Client: My target is an anti-sigma factor antagonist from Bacteroidota, and my starting design is a 90-residue minibinder.

Target: MINVEKIDDVLIVSIGAHHNKLHSAISQQFKQEVSMLFDQKDLKMVLSLAGIEYIDSSGFGSLLSILRVAKNNSSQLKLCCISKEVMELVKLLQLHSVFDIRSDVDECLKGFK

Starting design: SNPFYEQLGYTEEELNELIEKRELVFDLVFSKTAKIASQLSPKEVFQLQIGTVAIVNKAVVAKKLTDEEIEKLVNKVLPIVLPKVLKENQ

Modelled complex:
Amino acid sequence: MINVEKIDDVLIVSIGAHHNKLHSAISQQFKQEVSMLFDQKDLKMVLSLAGIEYIDSSGFGSLLSILRVAKNNSSQLKLCCISKEVMELVKLLQLHSVFDIRSDVDECLKGFK
Amino acid sequence: SNPFYEQLGYTEEELNELIEKRELVFDLVFSKTAKIASQLSPKEVFQLQIGTVAIVNKAVVAKKLTDEEIEKLVNKVLPIVLPKVLKENQ
């Protein structure tokens, strides 16, 4: 369900191409798969939401759970490629104050240097 | 570190607590709306979830609430939001 790439010491995680919604049907599996990557401490992760057009309460809860796991494992998480519609929800829910959000993968990578 | 947190002067411990409390809000709202989802359209479920989370999150940011206080607040806010959602979708 997730794709994982590595650029230098950074993991680039994205959701599989035929998923355009982060909702209750997949959010628990998504959370579990991403959270398992933090078994190692001191990870750097970029989570790309490219192609995701819709996130519900379960989806946002999963993103927060992933952030908590990252922090518990002394790891860093950056989000990117958030659509305009999803970003409006992020701002409405005041989640921009919690997540480190960048425009794209390249901007996330610069933020780790 | 997150630049927004640094601007607000949160300690790392305060930030971690805020993340946990906000995660709890989303989980509670999802679980409680799931119990009545069969009575609502998908659009109504979404509007109820987002509207409820938006209100409760503002209180969580403004005050340091216990988990029990957060659940009581979700239980109070949900029935306030629901009729507004239903009215908008008449």
């Amino acid at each position: 369900m997730i794709n994982v790439e590595k650029i230098d010491d950074v993991l680039i995680v994205s959701i599989g191409a035929h998923h355009n919604k982060l909702h209750s049907a997949i959010s628990q599996q998504f959370k579990q798969e991403v959270s398992m990557l933090f078994d190692q401490k001191d990870l750097k992760m970029v989570l790309s939401l490219a192609g995701i057009e819709y996130i519900d309460s379960s989806g946002f809860g999963s993103l927060l759970s992933i952030l908590r796991v990252a922090k518990n494992n002394s790891s860093q998480l950056k989000l990117c490629c958030i659509s305009k519609e999803v970003m409006e929800l992020v701002k409405l829910l005041q989640l921009h104050s919690v997540f480190d959000i960048r425009s794209d993968v390249d901007e996330c990578l610069k933020g780790f240097k | 570190s997150n630049p927004f947190y640094e601007q607000l002067g949160y300690t790392e411990e305060e930030l971690n607590e805020l993340i946990e409390k906000r995660e709890l809000v989303f989980d509670l709202v999802f679980s409680k709306t799931a119990k009545i989802a069969s009575q609502l359209s998908p659009k109504e479920v979404f509007q109820l979830q987002i509207g409820t989370v938006a209100i409760v999150n503002k209180a969580v940011v403004a005050k340091k609430l216990t988990d029990e206080e957060i659940e009581k607040l979700v239980n109070k806010v949900l029935p306030i939001v629901l009729p507004k959602v239903l009215k908008e979708n008449q």

How does the binder sit?

Consultant: The structures and binding effects here are all computed, not measured. The binder's second helix lays Phe26 against target Phe60, Leu64, Leu93 and Leu95, and Ile19 against target Leu67. Its Glu12 and Glu23 form salt bridges to target Lys71 and Arg68, respectively. The third helix brings Ile50 and Val53 onto target Leu93, while the first rests against target Ser97 and Val98.

Client: What does Phe30→Ile do in the binder's second helix?

Consultant: Predicted binding is much stronger, and this variant becomes the running best. Phenylalanine lies against target Ser24 and Ser58, whereas isoleucine meets target Ser57. A smaller side chain may fit more easily among these serines.

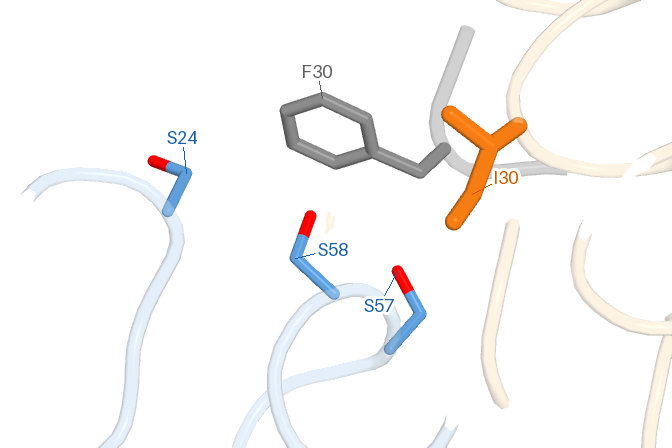
Phe30→Ile, with the old side chain gray, the new one orange, and target Ser24, Ser57 and Ser58 blue. Dashes in these pictures mark polar contacts in a single prediction; the discussion ignores those that don't recur across predictions.

Client: Building on that, what about Gln49→Glu in the third helix?

Consultant: The change is predicted to be harmless but no help, so the running best stands. Both side chains hydrogen-bond to target Ser57, whose hydroxyl can partner either an amide or a carboxylate.

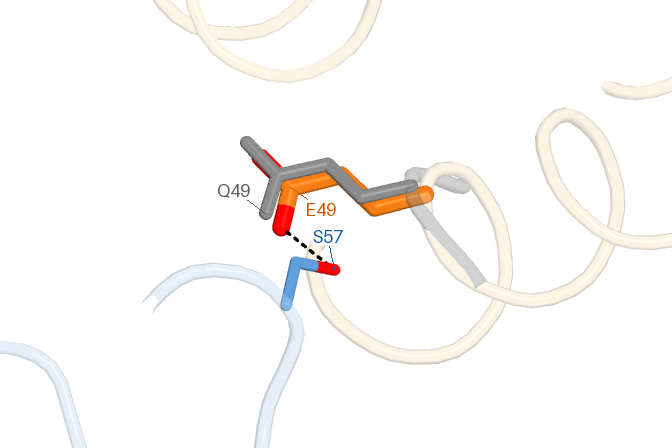
Gln49→Glu beside target Ser57.

Client: And Val53→Lys, a turn further along?

Consultant: It is strongly disfavored by the calculation. Valine rests on target Leu93, while the lysine variant cannot be placed reliably on the target. A long, charged side chain probably suits this greasy spot poorly.

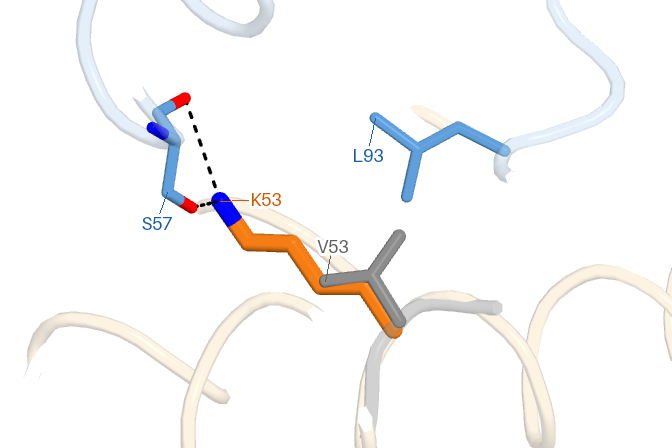
Val53→Lys with target Ser57 and Leu93.

Client: How does Phe46→Ile fare, earlier in that helix?

Consultant: Predicted binding is about the same, and phenylalanine stays. Its ring covers target Tyr54, Asp56 and Leu89, whereas isoleucine only grazes the tyrosine. New contacts between the binder's first helix and target Ser97 and Val98 may compensate.

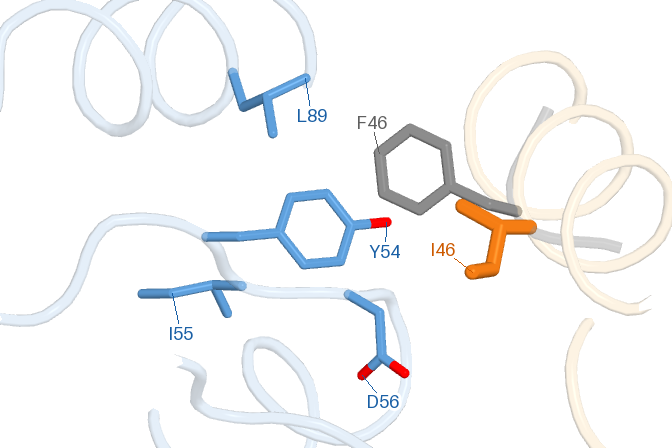
Phe46→Ile with target Tyr54, Ile55, Asp56 and Leu89.

Client: What about Ile19→Tyr in the second helix?

Consultant: This variant is predicted to bind far more weakly. In the running best, isoleucine touches target Leu67 and Arg68. Tyrosine also reaches target Leu64, Lys71 and Val98 and hydrogen-bonds to the Arg68 backbone, yet binder Glu12, Arg22 and Glu23 give up contacts. The ring may push its helix out of position.

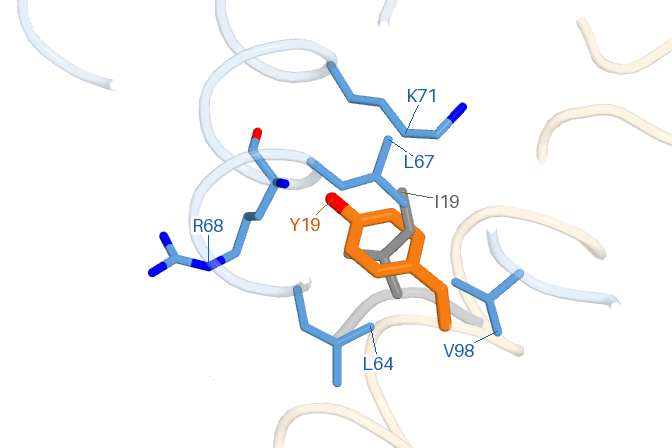
Ile19→Tyr among target Leu64, Leu67, Arg68, Lys71 and Val98.

Client: Back in the third helix, how about Val53→Ile?

Consultant: The calculation has no real preference, so valine remains. Both sit on target Leu93, which suggests room for a slightly larger side chain that stays hydrophobic.

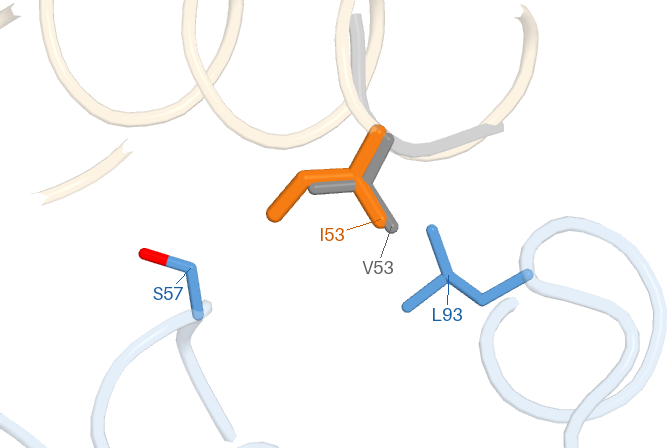
Val53→Ile with target Ser57 and Leu93.

Client: And Glu20→Gln in the second helix?

Consultant: Predicted binding hardly moves, and the change is not kept. Glutamate only brushes target Arg68 and glutamine makes no lasting contact, so this charge seems to matter little.

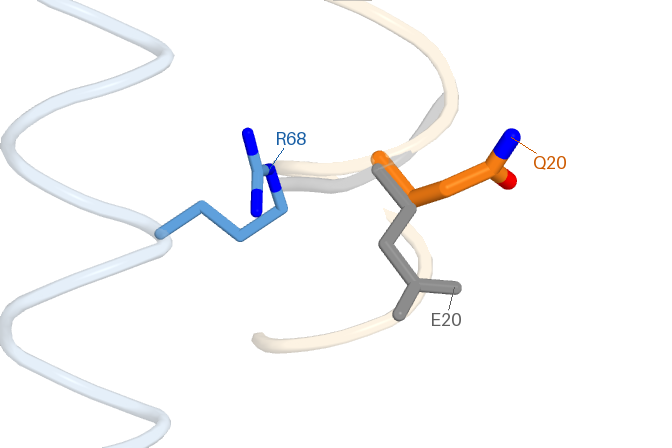
Glu20→Gln near target Arg68.

Client: What happens with Pro3→Tyr and Ile19→Trp together?

Consultant: That variant is much less likely to bind, by the model. Position 3, in the binder's opening loop, has no stable hold on the target either way. Tryptophan adds contacts with target Lys71 and Val98, but the same neighboring contacts vanish as with Tyr19. Bulk at position 19 is the likely cause, though the pair does not isolate it.

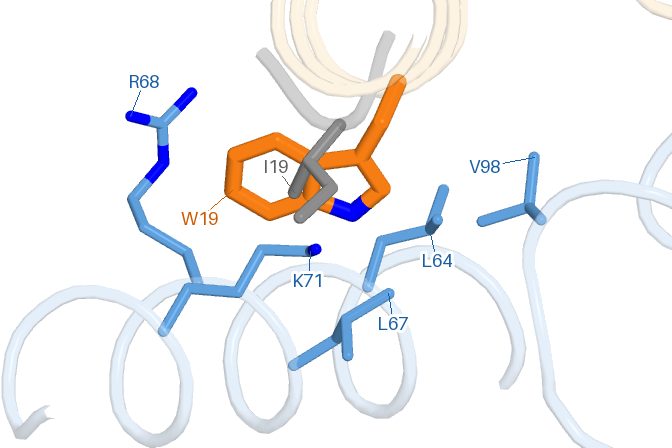
Ile19→Trp among target Leu64, Leu67, Arg68, Lys71 and Val98.

Client: What does Phe26→Asp do in the second helix?

Consultant: It is predicted to be very harmful. Phenylalanine covers target Phe60, Gly61, Leu64 and Leu95; with aspartate, no dependable bound arrangement emerges. Burying a negative charge against this nonpolar patch is probably costly.

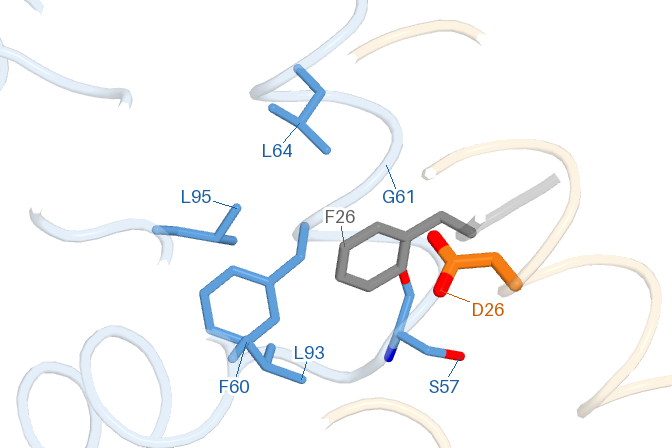
Phe26→Asp with target Phe60, Gly61, Leu64, Leu93 and Leu95.

Client: And Arg22→Gln with Phe26→Thr, both in that helix?

Consultant: The pair is favored by the calculation and joins Ile30 in the running best. Like arginine, glutamine touches target Leu64 and hydrogen-bonds to the backbone of target Gln94, but it adds a hydrogen bond to target Ser97. Threonine keeps only the ring's contact with target Gly61, so an aromatic is evidently not essential here. The new hydrogen bond may help, but neither change can be credited alone.

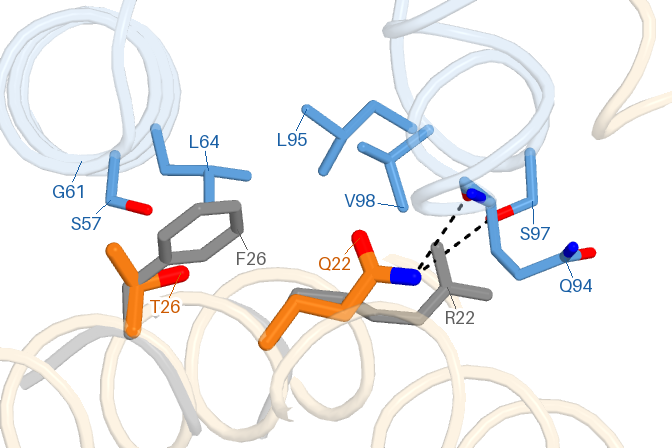
Arg22→Gln and Phe26→Thr with target Gly61, Leu64, Gln94 and Ser97.

Client: How about Ser1→Gln with Phe46→Met?

Consultant: Predicted binding is weaker, so neither is kept. At the binder's tip, a faint contact with target Arg102 disappears. Methionine holds target Tyr54 but lets go of Asp56 and Leu89. Since Ile46 sheds those too without penalty, the contacts do not fully explain this result.

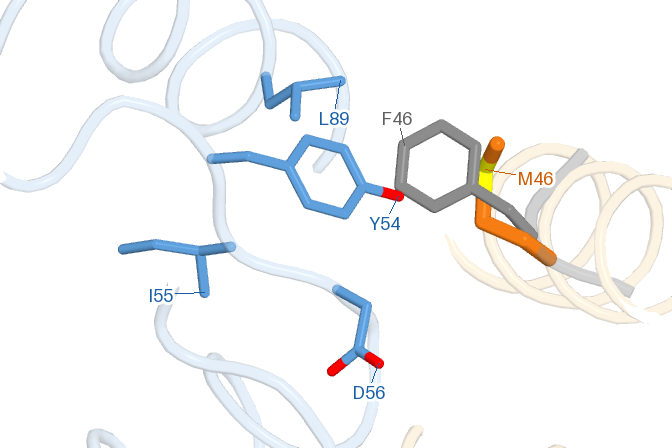
Phe46→Met with target Tyr54, Ile55, Asp56 and Leu89.

Client: What about Phe4→Leu in the first helix?

Consultant: This variant is predicted to bind more tightly and becomes the running best. Phenylalanine presses against target His96 and Ser97, which leucine merely skims. No new contact accounts for the gain.

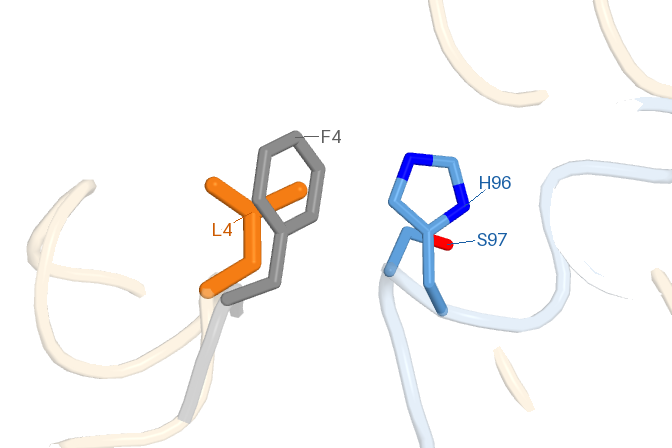
Phe4→Leu beside target His96 and Ser97.

Client: And Ile30→Asn in the second helix?

Consultant: The model rates it about level, so isoleucine stays. Asparagine keeps the contact with target Ser57 and adds a hydrogen bond to it. Because a polar residue serves as well, the earlier gain probably reflects losing phenylalanine's bulk.

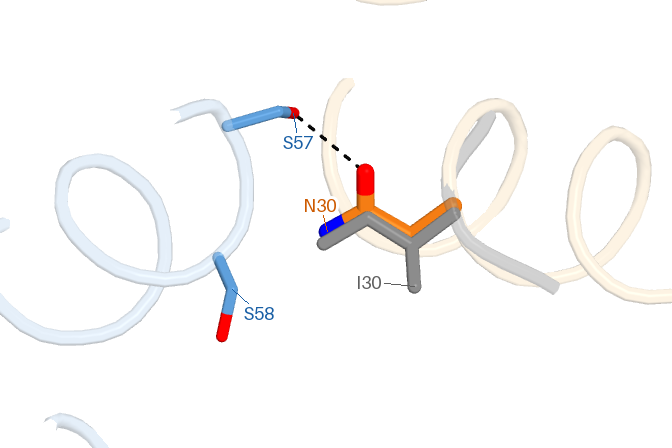
Ile30→Asn beside target Ser57 and Ser58.

Client: What do Glu12→Met and Gln49→Glu do together?

Consultant: They are predicted to be harmless, without improving on the running best. Methionine trades the salt bridge to target Lys71 for simple packing against it, and Glu49 adds a hydrogen bond to target Ser57. Either the effects cancel or both are small.

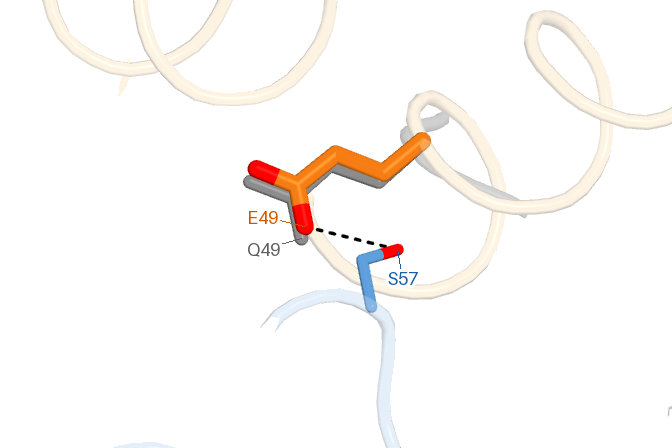
Gln49→Glu next to target Ser57.

Client: And Glu12→Lys alone?

Consultant: Predicted binding is essentially unchanged, and glutamate stays. The salt bridge to target Lys71 goes and lysine finds no steady partner, while binder Ile19 picks up contact with Lys71. The bridge looks dispensable, so its loss alone is unlikely to explain the results for aromatics at position 19.

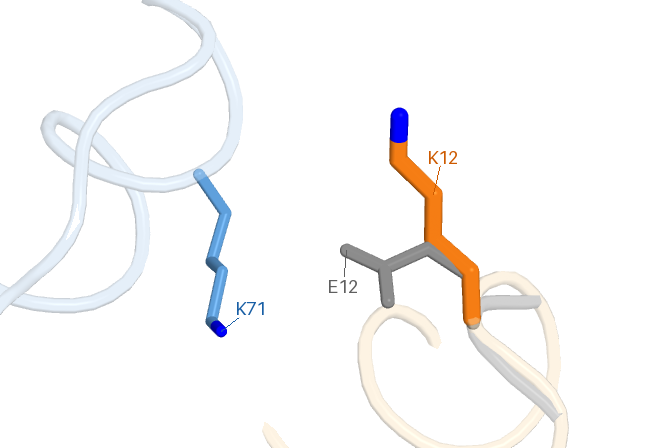
Glu12→Lys near target Lys71.

Client: What about Lys58→Asn in the third helix?

Consultant: It is neither favored nor disfavored by the calculation, so lysine remains. Both lie against target Gln94, and asparagine adds a hydrogen bond, which may only replace one made with water.

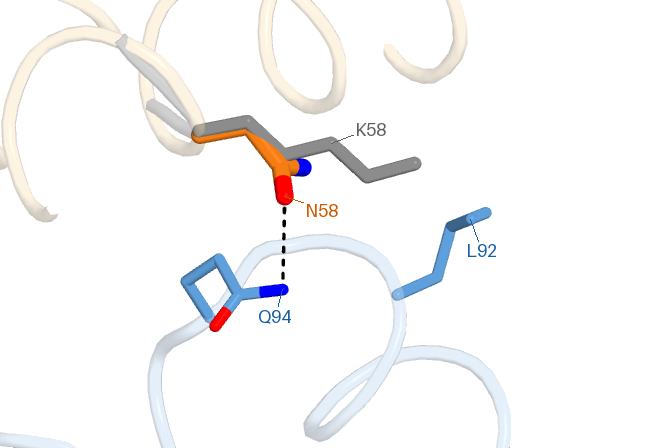
Lys58→Asn with target Leu92 and Gln94.

Client: Which design is best overall?

Consultant: The one carrying Phe4→Leu, Arg22→Gln, Phe26→Thr and Phe30→Ile, which is predicted to bind far more tightly than the start, with a confidently modelled interface.

Final design: SNPLYEQLGYTEEELNELIEKQELVTDLVISKTAKIASQLSPKEVFQLQIGTVAIVNKAVVAKKLTDEEIEKLVNKVLPIVLPKVLKENQ

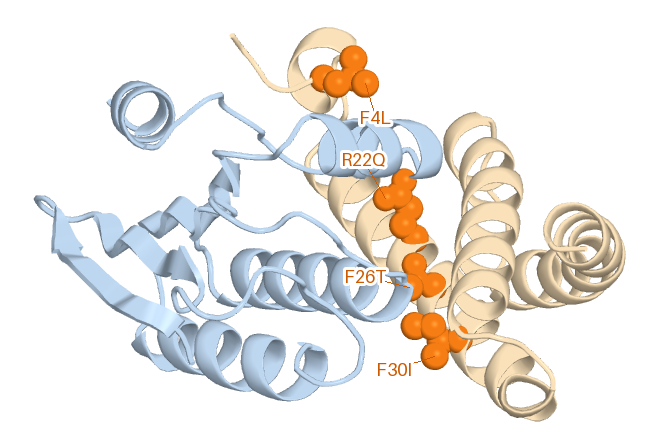
The final complex, with the target pale blue, the binder pale orange and the side chains that differ from the start as orange spheres.

Client: So what does this target want from a binder?

Consultant: The predictions favor compact hydrophobic side chains on its nonpolar patches: binder Ile19 on target Leu67 and Val98, and valine or isoleucine at binder position 53 on target Leu93. They also favor binder Gln22 paired with Thr26, leucine at position 4, and a modest side chain, isoleucine or asparagine, at 30.

Binder Glu23 pairs with target Arg68, and binder Ile50 and Asn57 engage target Leu93, though no variant tests them. Binder positions 12, 20, 49 and 58 tolerate the changes tried. Position 46 accepts phenylalanine or isoleucine, with methionine in doubt.

The predictions argue against aromatic bulk at binder positions 19 and 30, aspartate at 26 and lysine at 53. On this surface, suitable size and polarity appear to matter more than extra contacts.